The starting design was a nanobody directed at a group 1 glycosyl transferase from Cyanophyceae, and it sat with CDR2 and CDR3 against one stretch of loop and strand on the target. Every structure and outcome here was computed rather than measured, with the effect of each change estimated from how a predicted complex was rated.

Target sequence (possibly one domain of the enzyme): MKIAQVAPLWERVPPPSYGGIELVVSHLTDELVRRGHEVTLFASGDSQTLADLKAVYPLALRLDKYVQDYAGYETLELSQVYQHAAEFDIIHSHVGITAKQFINKLSKATFI

Starting nanobody: EVQLVESGGGLVQPGGSLRLSCVGSGRTSDISMMGWYRQAPGQEPEFLARINTYGLTYYADSVKGRFTISRDLAKSTVYLQMDYLKPEDTAVYYCNARTAYSFEKAWGQGTQVTVSS

Positions are counted straight along each chain, without an antibody numbering scheme. In CDR2, the binder's R50 and N52 hydrogen bonded to the backbone of target L50 and T49, respectively. Binder Y54 lay against target Q48, L56 against target T49 and L50, and Y58 reached target V33. In CDR3, R98 formed a salt bridge with target D52, and the backbones of T99, A100 and S102 hydrogen bonded to target K54 or A55. Binder Y101 covered target A55 and P58, while F103 rested on target F42, K54 and H84. Each trial changed the binder and was compared with the parent, meaning the best design up to that point.

The first trial changed M to R at position 33 in CDR1, where the methionine only grazed target L50 and A51. This was predicted to destabilize the complex. R33 did form a salt bridge with target D52, but the binder's R98 now lay close to the target's K54, another positive charge. That repulsion may have outweighed the new pairing.

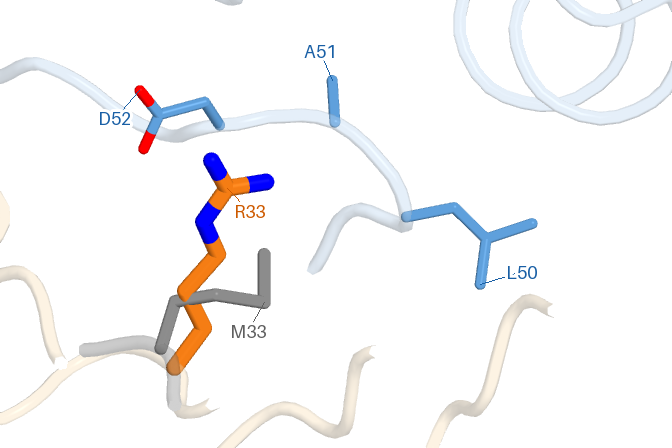
M to R at position 33 near target L50, A51 and D52, with the old side chain gray, the new one orange and target residues blue. The close-ups each come from a single predicted structure, whose polar contacts are dashed; the description keeps to bonds found in a majority of the models.

The second trial combined M to Y at position 33, L to V at position 56, T to D at position 99 and F to Q at position 103. M33 had brushed target L50 and A51, L56 had lain against T49 and L50, T99 had bonded through its backbone to K54, and F103 had covered F42, K54 and H84. The set was predicted to destabilize the complex severely, and the binder could no longer be placed reliably. Losing hydrophobic surface at 56 and 103 was a plausible cause, although no single change could be blamed.

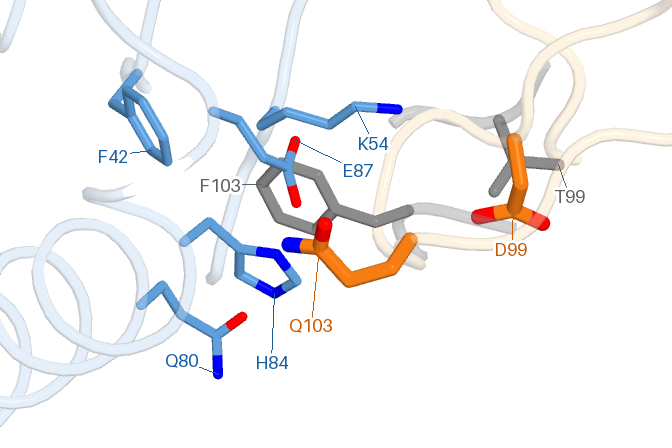
F to Q at position 103 and T to D at position 99, laid onto the parent's pose near target F42, K54, H84 and E87.

Next came Y to M at position 101, replacing the ring that lay over target A55 and P58. The complex was predicted to be less stable. Methionine kept the contact with A55 but touched Y57 in place of P58. Aromatic rings often stack well against proline, and a flexible chain was probably a poorer cover for this loop.

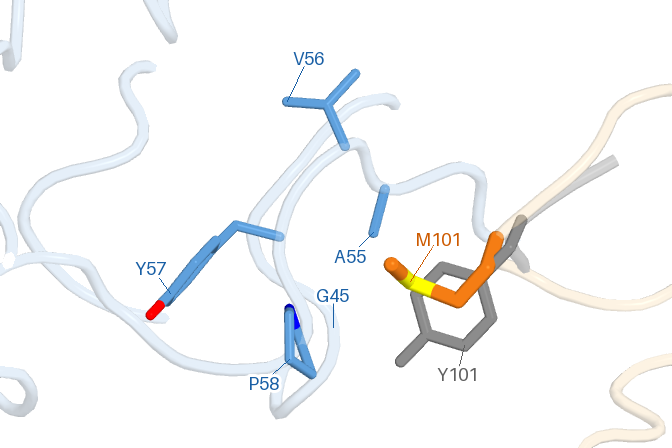
Y to M at position 101, beside target A55, Y57 and P58.

Trial 4 made the same substitution in CDR2, Y to M at position 54, where the tyrosine leaned on target Q48. It too was predicted to destabilize the complex. M54 still met Q48, but the binder's Y58 lost its hydrogen bond to the backbone of target V33. The broad, rigid ring may have seated CDR2 better than methionine could.

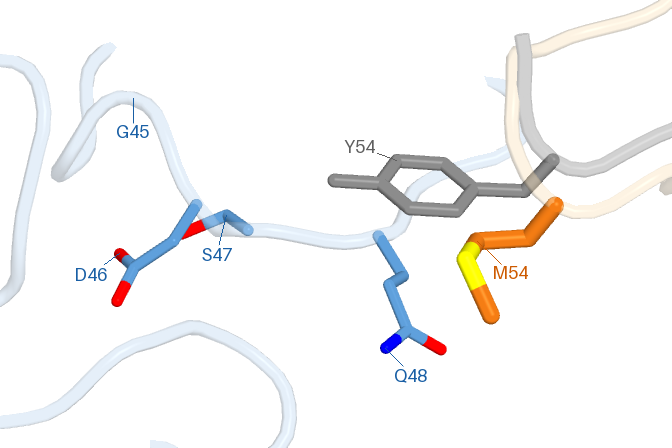
Y to M at position 54, beside target D46, S47 and Q48.

In trial 5 the change was M to H at position 33, again replacing the light contact with target L50 and A51. The prediction was a less stable complex. No dependable binding arrangement emerged, so there were no new contacts to explain the result.

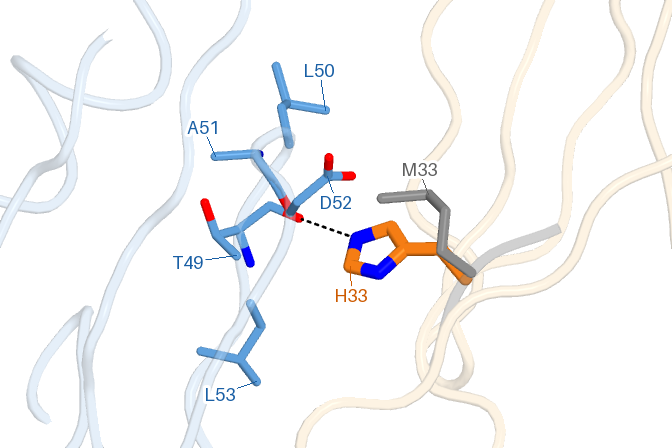
M to H at position 33, near target L50, A51 and D52.

Trial 6 tested Y to A at position 101, taking the ring away from target A55 and P58. A large destabilization was predicted, with the binder's placement left uncertain. Since methionine had cost less than alanine, the likely reading was that this site needed bulk, and that tyrosine supplied it best of the three.

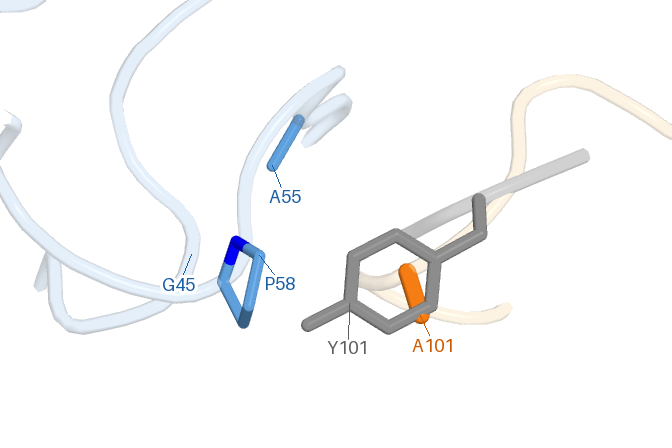
Y to A at position 101, near target G45, A55 and P58.

Trial 7 changed T to V at position 99, a residue whose link to target K54 ran through its backbone. This was predicted to destabilize the complex greatly, and no trustworthy pose was found. Valine is nearly the same shape as threonine and offers the same backbone groups, so the contacts gave no explanation. An effect on the conformation of CDR3 was possible.

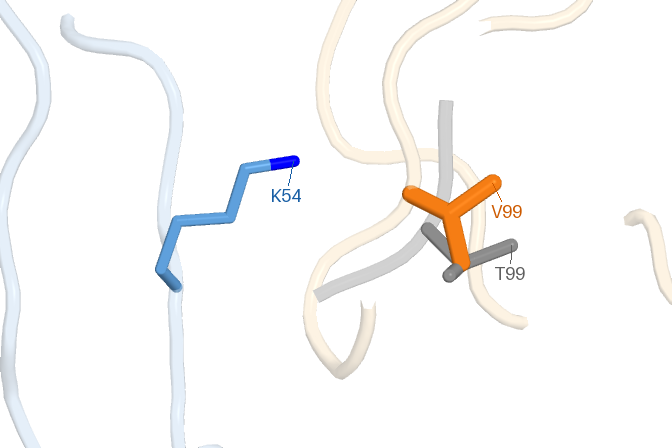
T to V at position 99, next to target K54.

Trial 8 tried S to D at position 102, another residue whose backbone bonded to target K54. Predicted stability fell. D102 kept the backbone bond but formed no salt bridge with the lysine, so the added charge had no partner on the target. Serine may simply have suited the loop better.

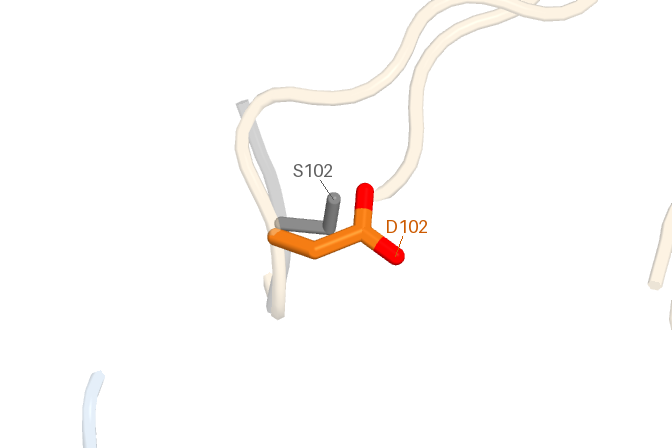
S to D at position 102, with no target residue close enough to be drawn.

Trial 9 brought together M to R at position 33, N to S at position 52, A to L at position 100 and K to E at position 105. In the parent, M33 skimmed target L50 and A51, and N52 bonded to the backbone of T49. A100 touched L53 and paired backbones with A55, while K105 had no lasting contact with the target. The combination was predicted to stabilize the complex, and it became the parent.

L100 kept the backbone pairing and the contact with target L53, and also reached G45. R33 lay against target D52, S52 only brushed T49, and E105 made no consistent contact. The binder's Y101 lost touch with target P58. The larger hydrophobic side chain at 100 was a reasonable candidate for the gain, and E105 might have offset the added positive charge, but neither was tested separately. R33 had been unfavorable alone, so the benefit apparently depended on the other changes.

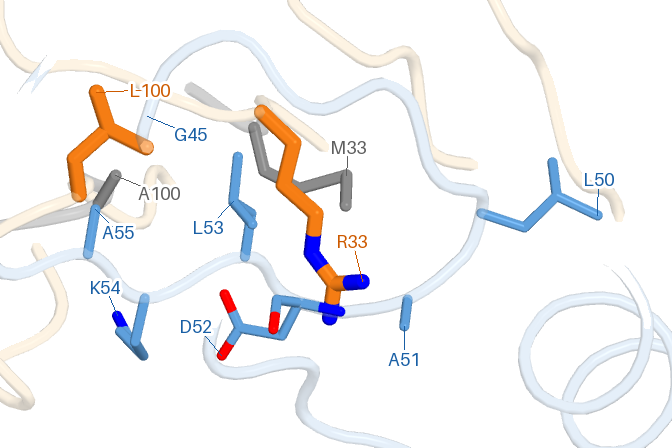
A to L at position 100 and M to R at position 33, with target G45, D52, L53 and A55.

Trial 10 changed Y to L at position 58, where the tyrosine both rested on target V33 and hydrogen bonded to its backbone. The complex was predicted to gain stability, and L58 was carried forward. Leucine made only light contact with V33 and lost the hydrogen bond, so the contacts did not account for the gain. A smaller aliphatic side chain may have fitted more easily beside the valine. The result also suggested that losing this bond was not the whole problem in trial 4.

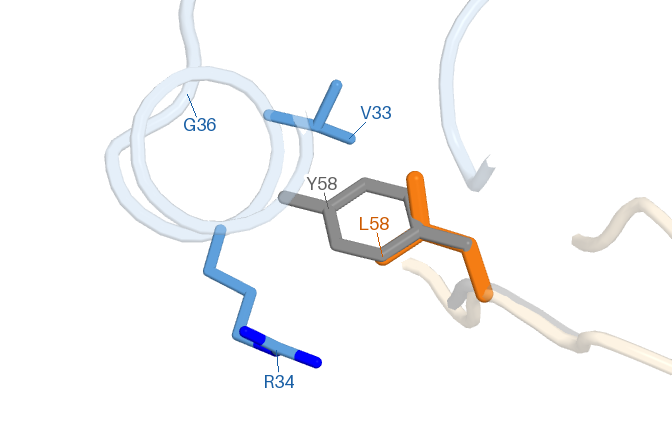
Y to L at position 58, near target V33, R34 and G36.

Trial 11 combined Y to R at position 54, T to W at position 99, Y to T at position 101 and F to L at position 103. By then Y54 lay against target D46 and Q48, T99 bonded to K54, Y101 rested on A55, and F103 covered F42, K54 and H84. Together the changes were predicted to destabilize the complex strongly.

R54 kept its contacts and added a hydrogen bond to the backbone of target D46, and W99 retained the bond to K54. However, T101 hardly reached A55, L103 lost F42, and the binder's L100 came away from G45. Thinner packing along CDR3 probably mattered more than the extra hydrogen bond, though the individual effects could not be separated.

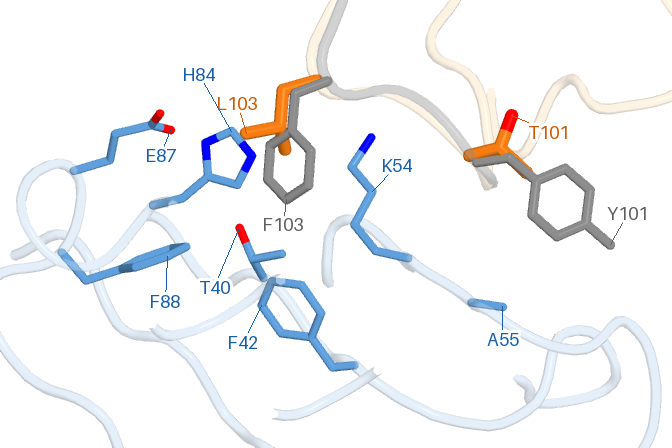
F to L at position 103 and Y to T at position 101, with target F42, K54, A55 and H84.

For trial 12 the change was S to G at position 102, at the backbone link to target K54. It was predicted to destabilize the complex. The hydrogen bond survived, leaving no lost contact to blame. Glycine may have made the loop more flexible and therefore costlier to hold in its bound shape.

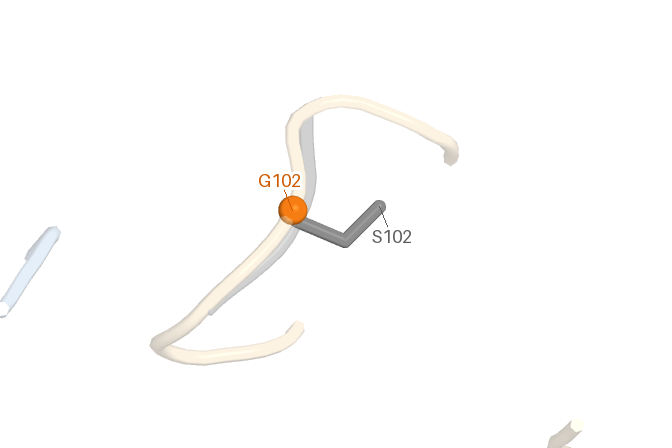
S to G at position 102, shown without target residues because none lay near enough.

Trial 13 made the changes R to K at position 50, L to V at position 56, T to S at position 57 and S to Y at position 102. R50 had bonded to the backbone of target L50, L56 had spanned Q48, T49 and L50, T57 had just reached L50, and S102 had bonded to K54. The computed result was a much less stable complex.

K50 and Y102 preserved their hydrogen bonds, but V56 touched only target L50 and S57 lost steady contact. The binder's Y54 left target D46 for T49 and a bond to the backbone of L50, while R33 traded its packing against D52 for a salt bridge. The shorter side chains may have let CDR2 slip, although Y102 could also have contributed. New polar contacts had again failed to signal an improvement.

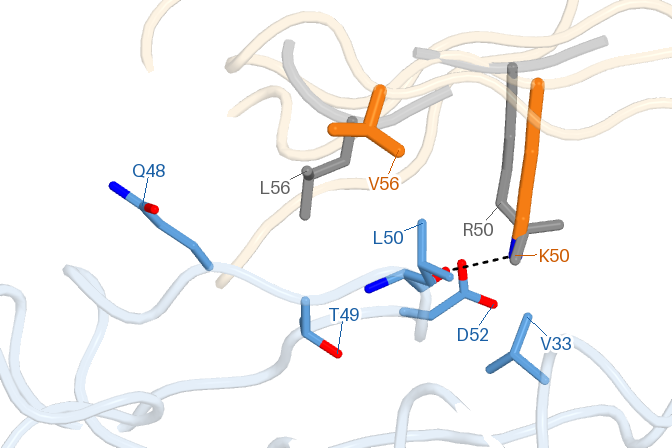
R to K at position 50 and L to V at position 56, with target V33, Q48, T49 and L50.

Trial 14 changed S to F at position 102, the serine whose backbone held target K54. The prediction pointed to destabilization. F102 kept that bond but found nothing on the target to lie against, and the binder's L100 lost target G45. With aspartate, glycine and phenylalanine all faring worse, serine's contribution seemed to lie in shaping the loop.

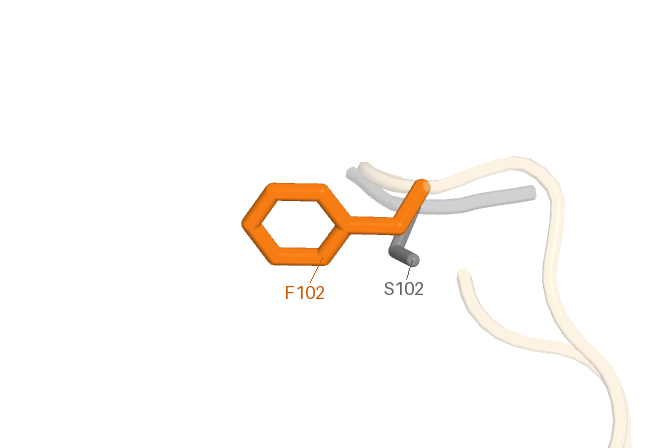
S to F at position 102, with no target residue within drawing range.

Trial 15 was R to A at position 50, removing the side chain that bonded to the backbone of target L50. This was predicted to destabilize the complex. Alanine made no lasting contact, and the binder's R33 also lost its packing against target D52. The long arginine probably both anchored CDR2 and helped position its neighbor in CDR1.

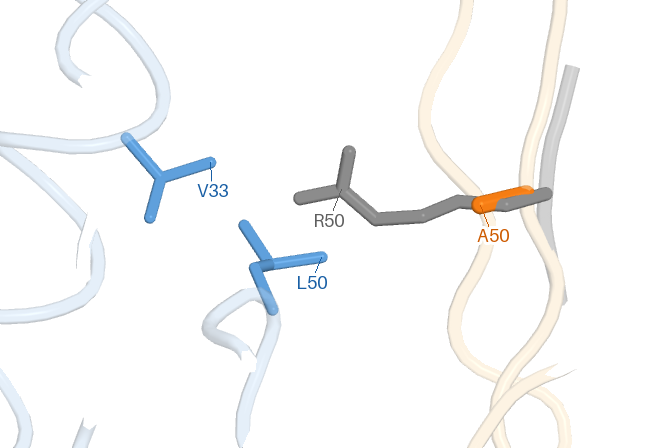
R to A at position 50, near target V33 and L50.

Trial 16 changed R to Y at position 33, where the arginine lay against target D52. A loss of stability was predicted. Tyrosine still touched D52, but the binder's L100 no longer reached target G45. In this parent, a positive side chain may have suited the aspartate better, or the ring may have nudged CDR3, even though arginine had not helped the starting design.

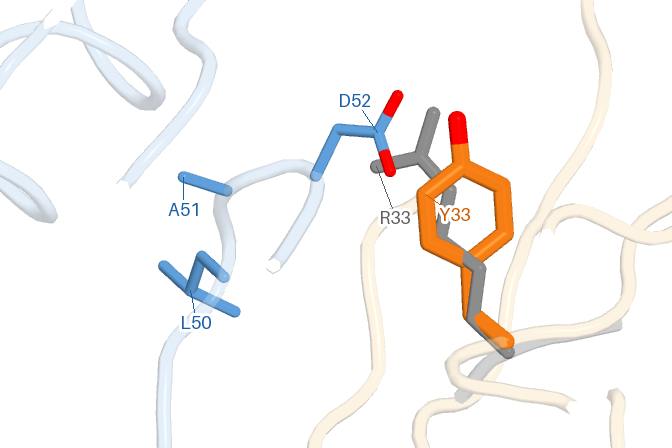
R to Y at position 33, beside target L50, A51 and D52.

Trial 17 tested S to E at position 52, a serine in only faint contact with target T49. The change was predicted to destabilize the complex by a wide margin. E52 touched T49 just as lightly, so the contacts did not explain the drop. Asparagine and serine had both been accommodated here, which suggested that a longer, negatively charged side chain was hard to fit at this spot.

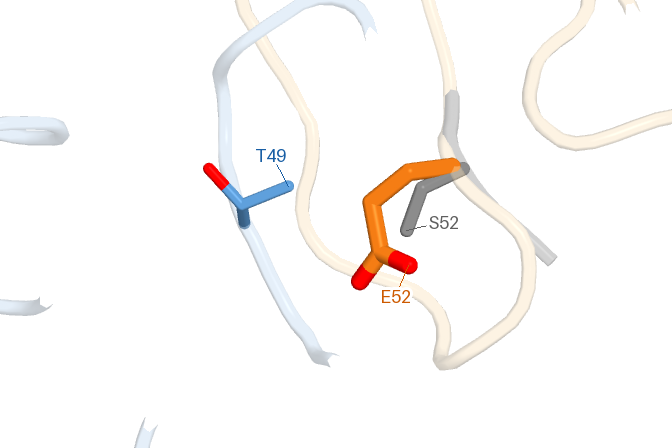
S to E at position 52, next to target T49.

Trial 18 changed T to F at position 99, whose backbone bonded to target K54. This was predicted to stabilize the complex, and the variant became the parent. F99 kept the same bond and added no direct contact with the target, so any benefit was probably indirect, perhaps through the shape of CDR3. Hydrophobicity alone could not explain it, since valine had fared badly in the starting design. Tryptophan had appeared only within an unfavorable combination, leaving any general preference for rings unsettled.

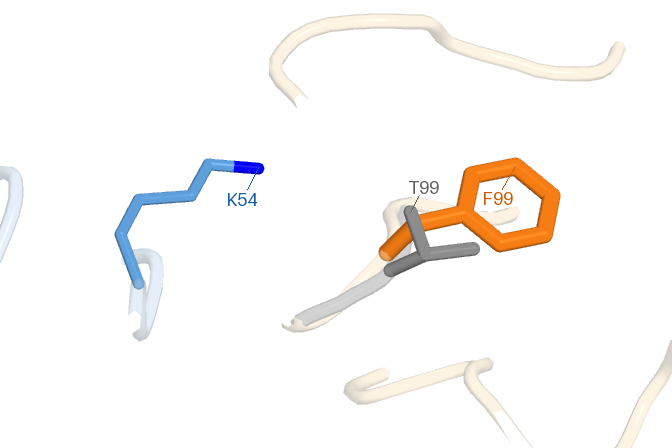
T to F at position 99, next to target K54.

Trial 19 made the change F to E at position 103, where the ring now lay against target T40, F42, K54 and H84. A sharp destabilization was predicted. Glutamate still touched K54 and H84, but it lost T40 and F42 and sat close to the target's negatively charged E87. The binder's L100 also lost its packing against target G45 and A55. Lost aromatic contact and charge repulsion probably combined to loosen CDR3.

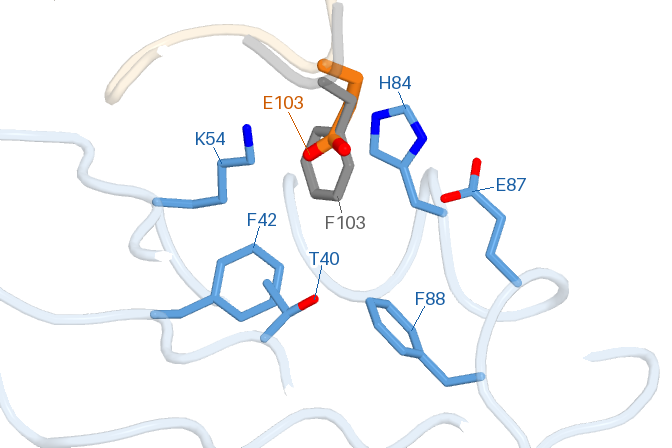
F to E at position 103, among target T40, F42, K54, H84 and E87.

The best design overall was the one from trial 18. It differed from the start by R33, S52, L58, F99, L100 and E105, and was predicted to form a far more stable complex with a confidently modelled interface. In that model, L58 rested against target V33 and L100 spanned target G45, L53 and A55.

Final nanobody: EVQLVESGGGLVQPGGSLRLSCVGSGRTSDISRMGWYRQAPGQEPEFLARISTYGLTLYADSVKGRFTISRDLAKSTVYLQMDYLKPEDTAVYYCNARFLYSFEEAWGQGTQVTVSS

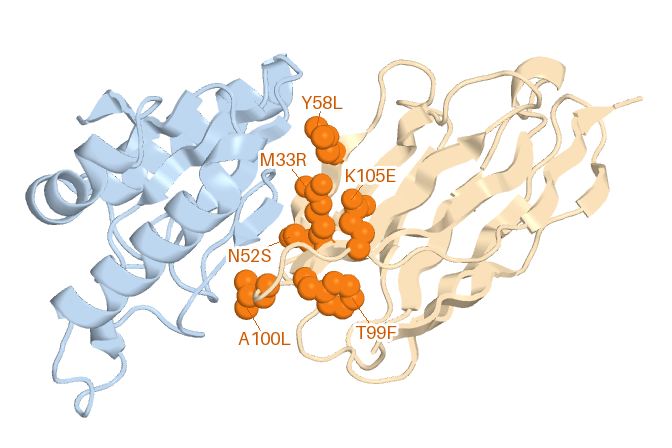
The whole final complex, with the target pale blue, the binder pale orange and the side chains that differ from the start as orange spheres.

For this target, the predictions favored a CDR3 that held target K54 and A55 through the backbone at binder positions 99, 100 and 102, with hydrophobic side chains around those bonds. Phenylalanine at 103 covered the target's T40, F42, K54 and H84 patch, and tyrosine at 101 supplied bulk over A55. Leucine at 100 reached G45 and L53, though it was introduced only in combination. Phenylalanine at 99 and serine at 102 were preferred for reasons the direct contacts did not reveal.

Outside that segment, the favored design had arginine at 50 bonding to the backbone of target L50, tyrosine at 54 and leucine at 56 along the target's D46 to T49 loop, leucine at 58 beside V33, and a small neutral residue at 52. R98 paired with target D52, and R33 was favored beside it only in the later background. The predictions argued against negative charge at binder positions 52, 102 and 103, against shrinking 50 or 101, against valine at 99, and against giving up close packing for an extra hydrogen bond or salt bridge.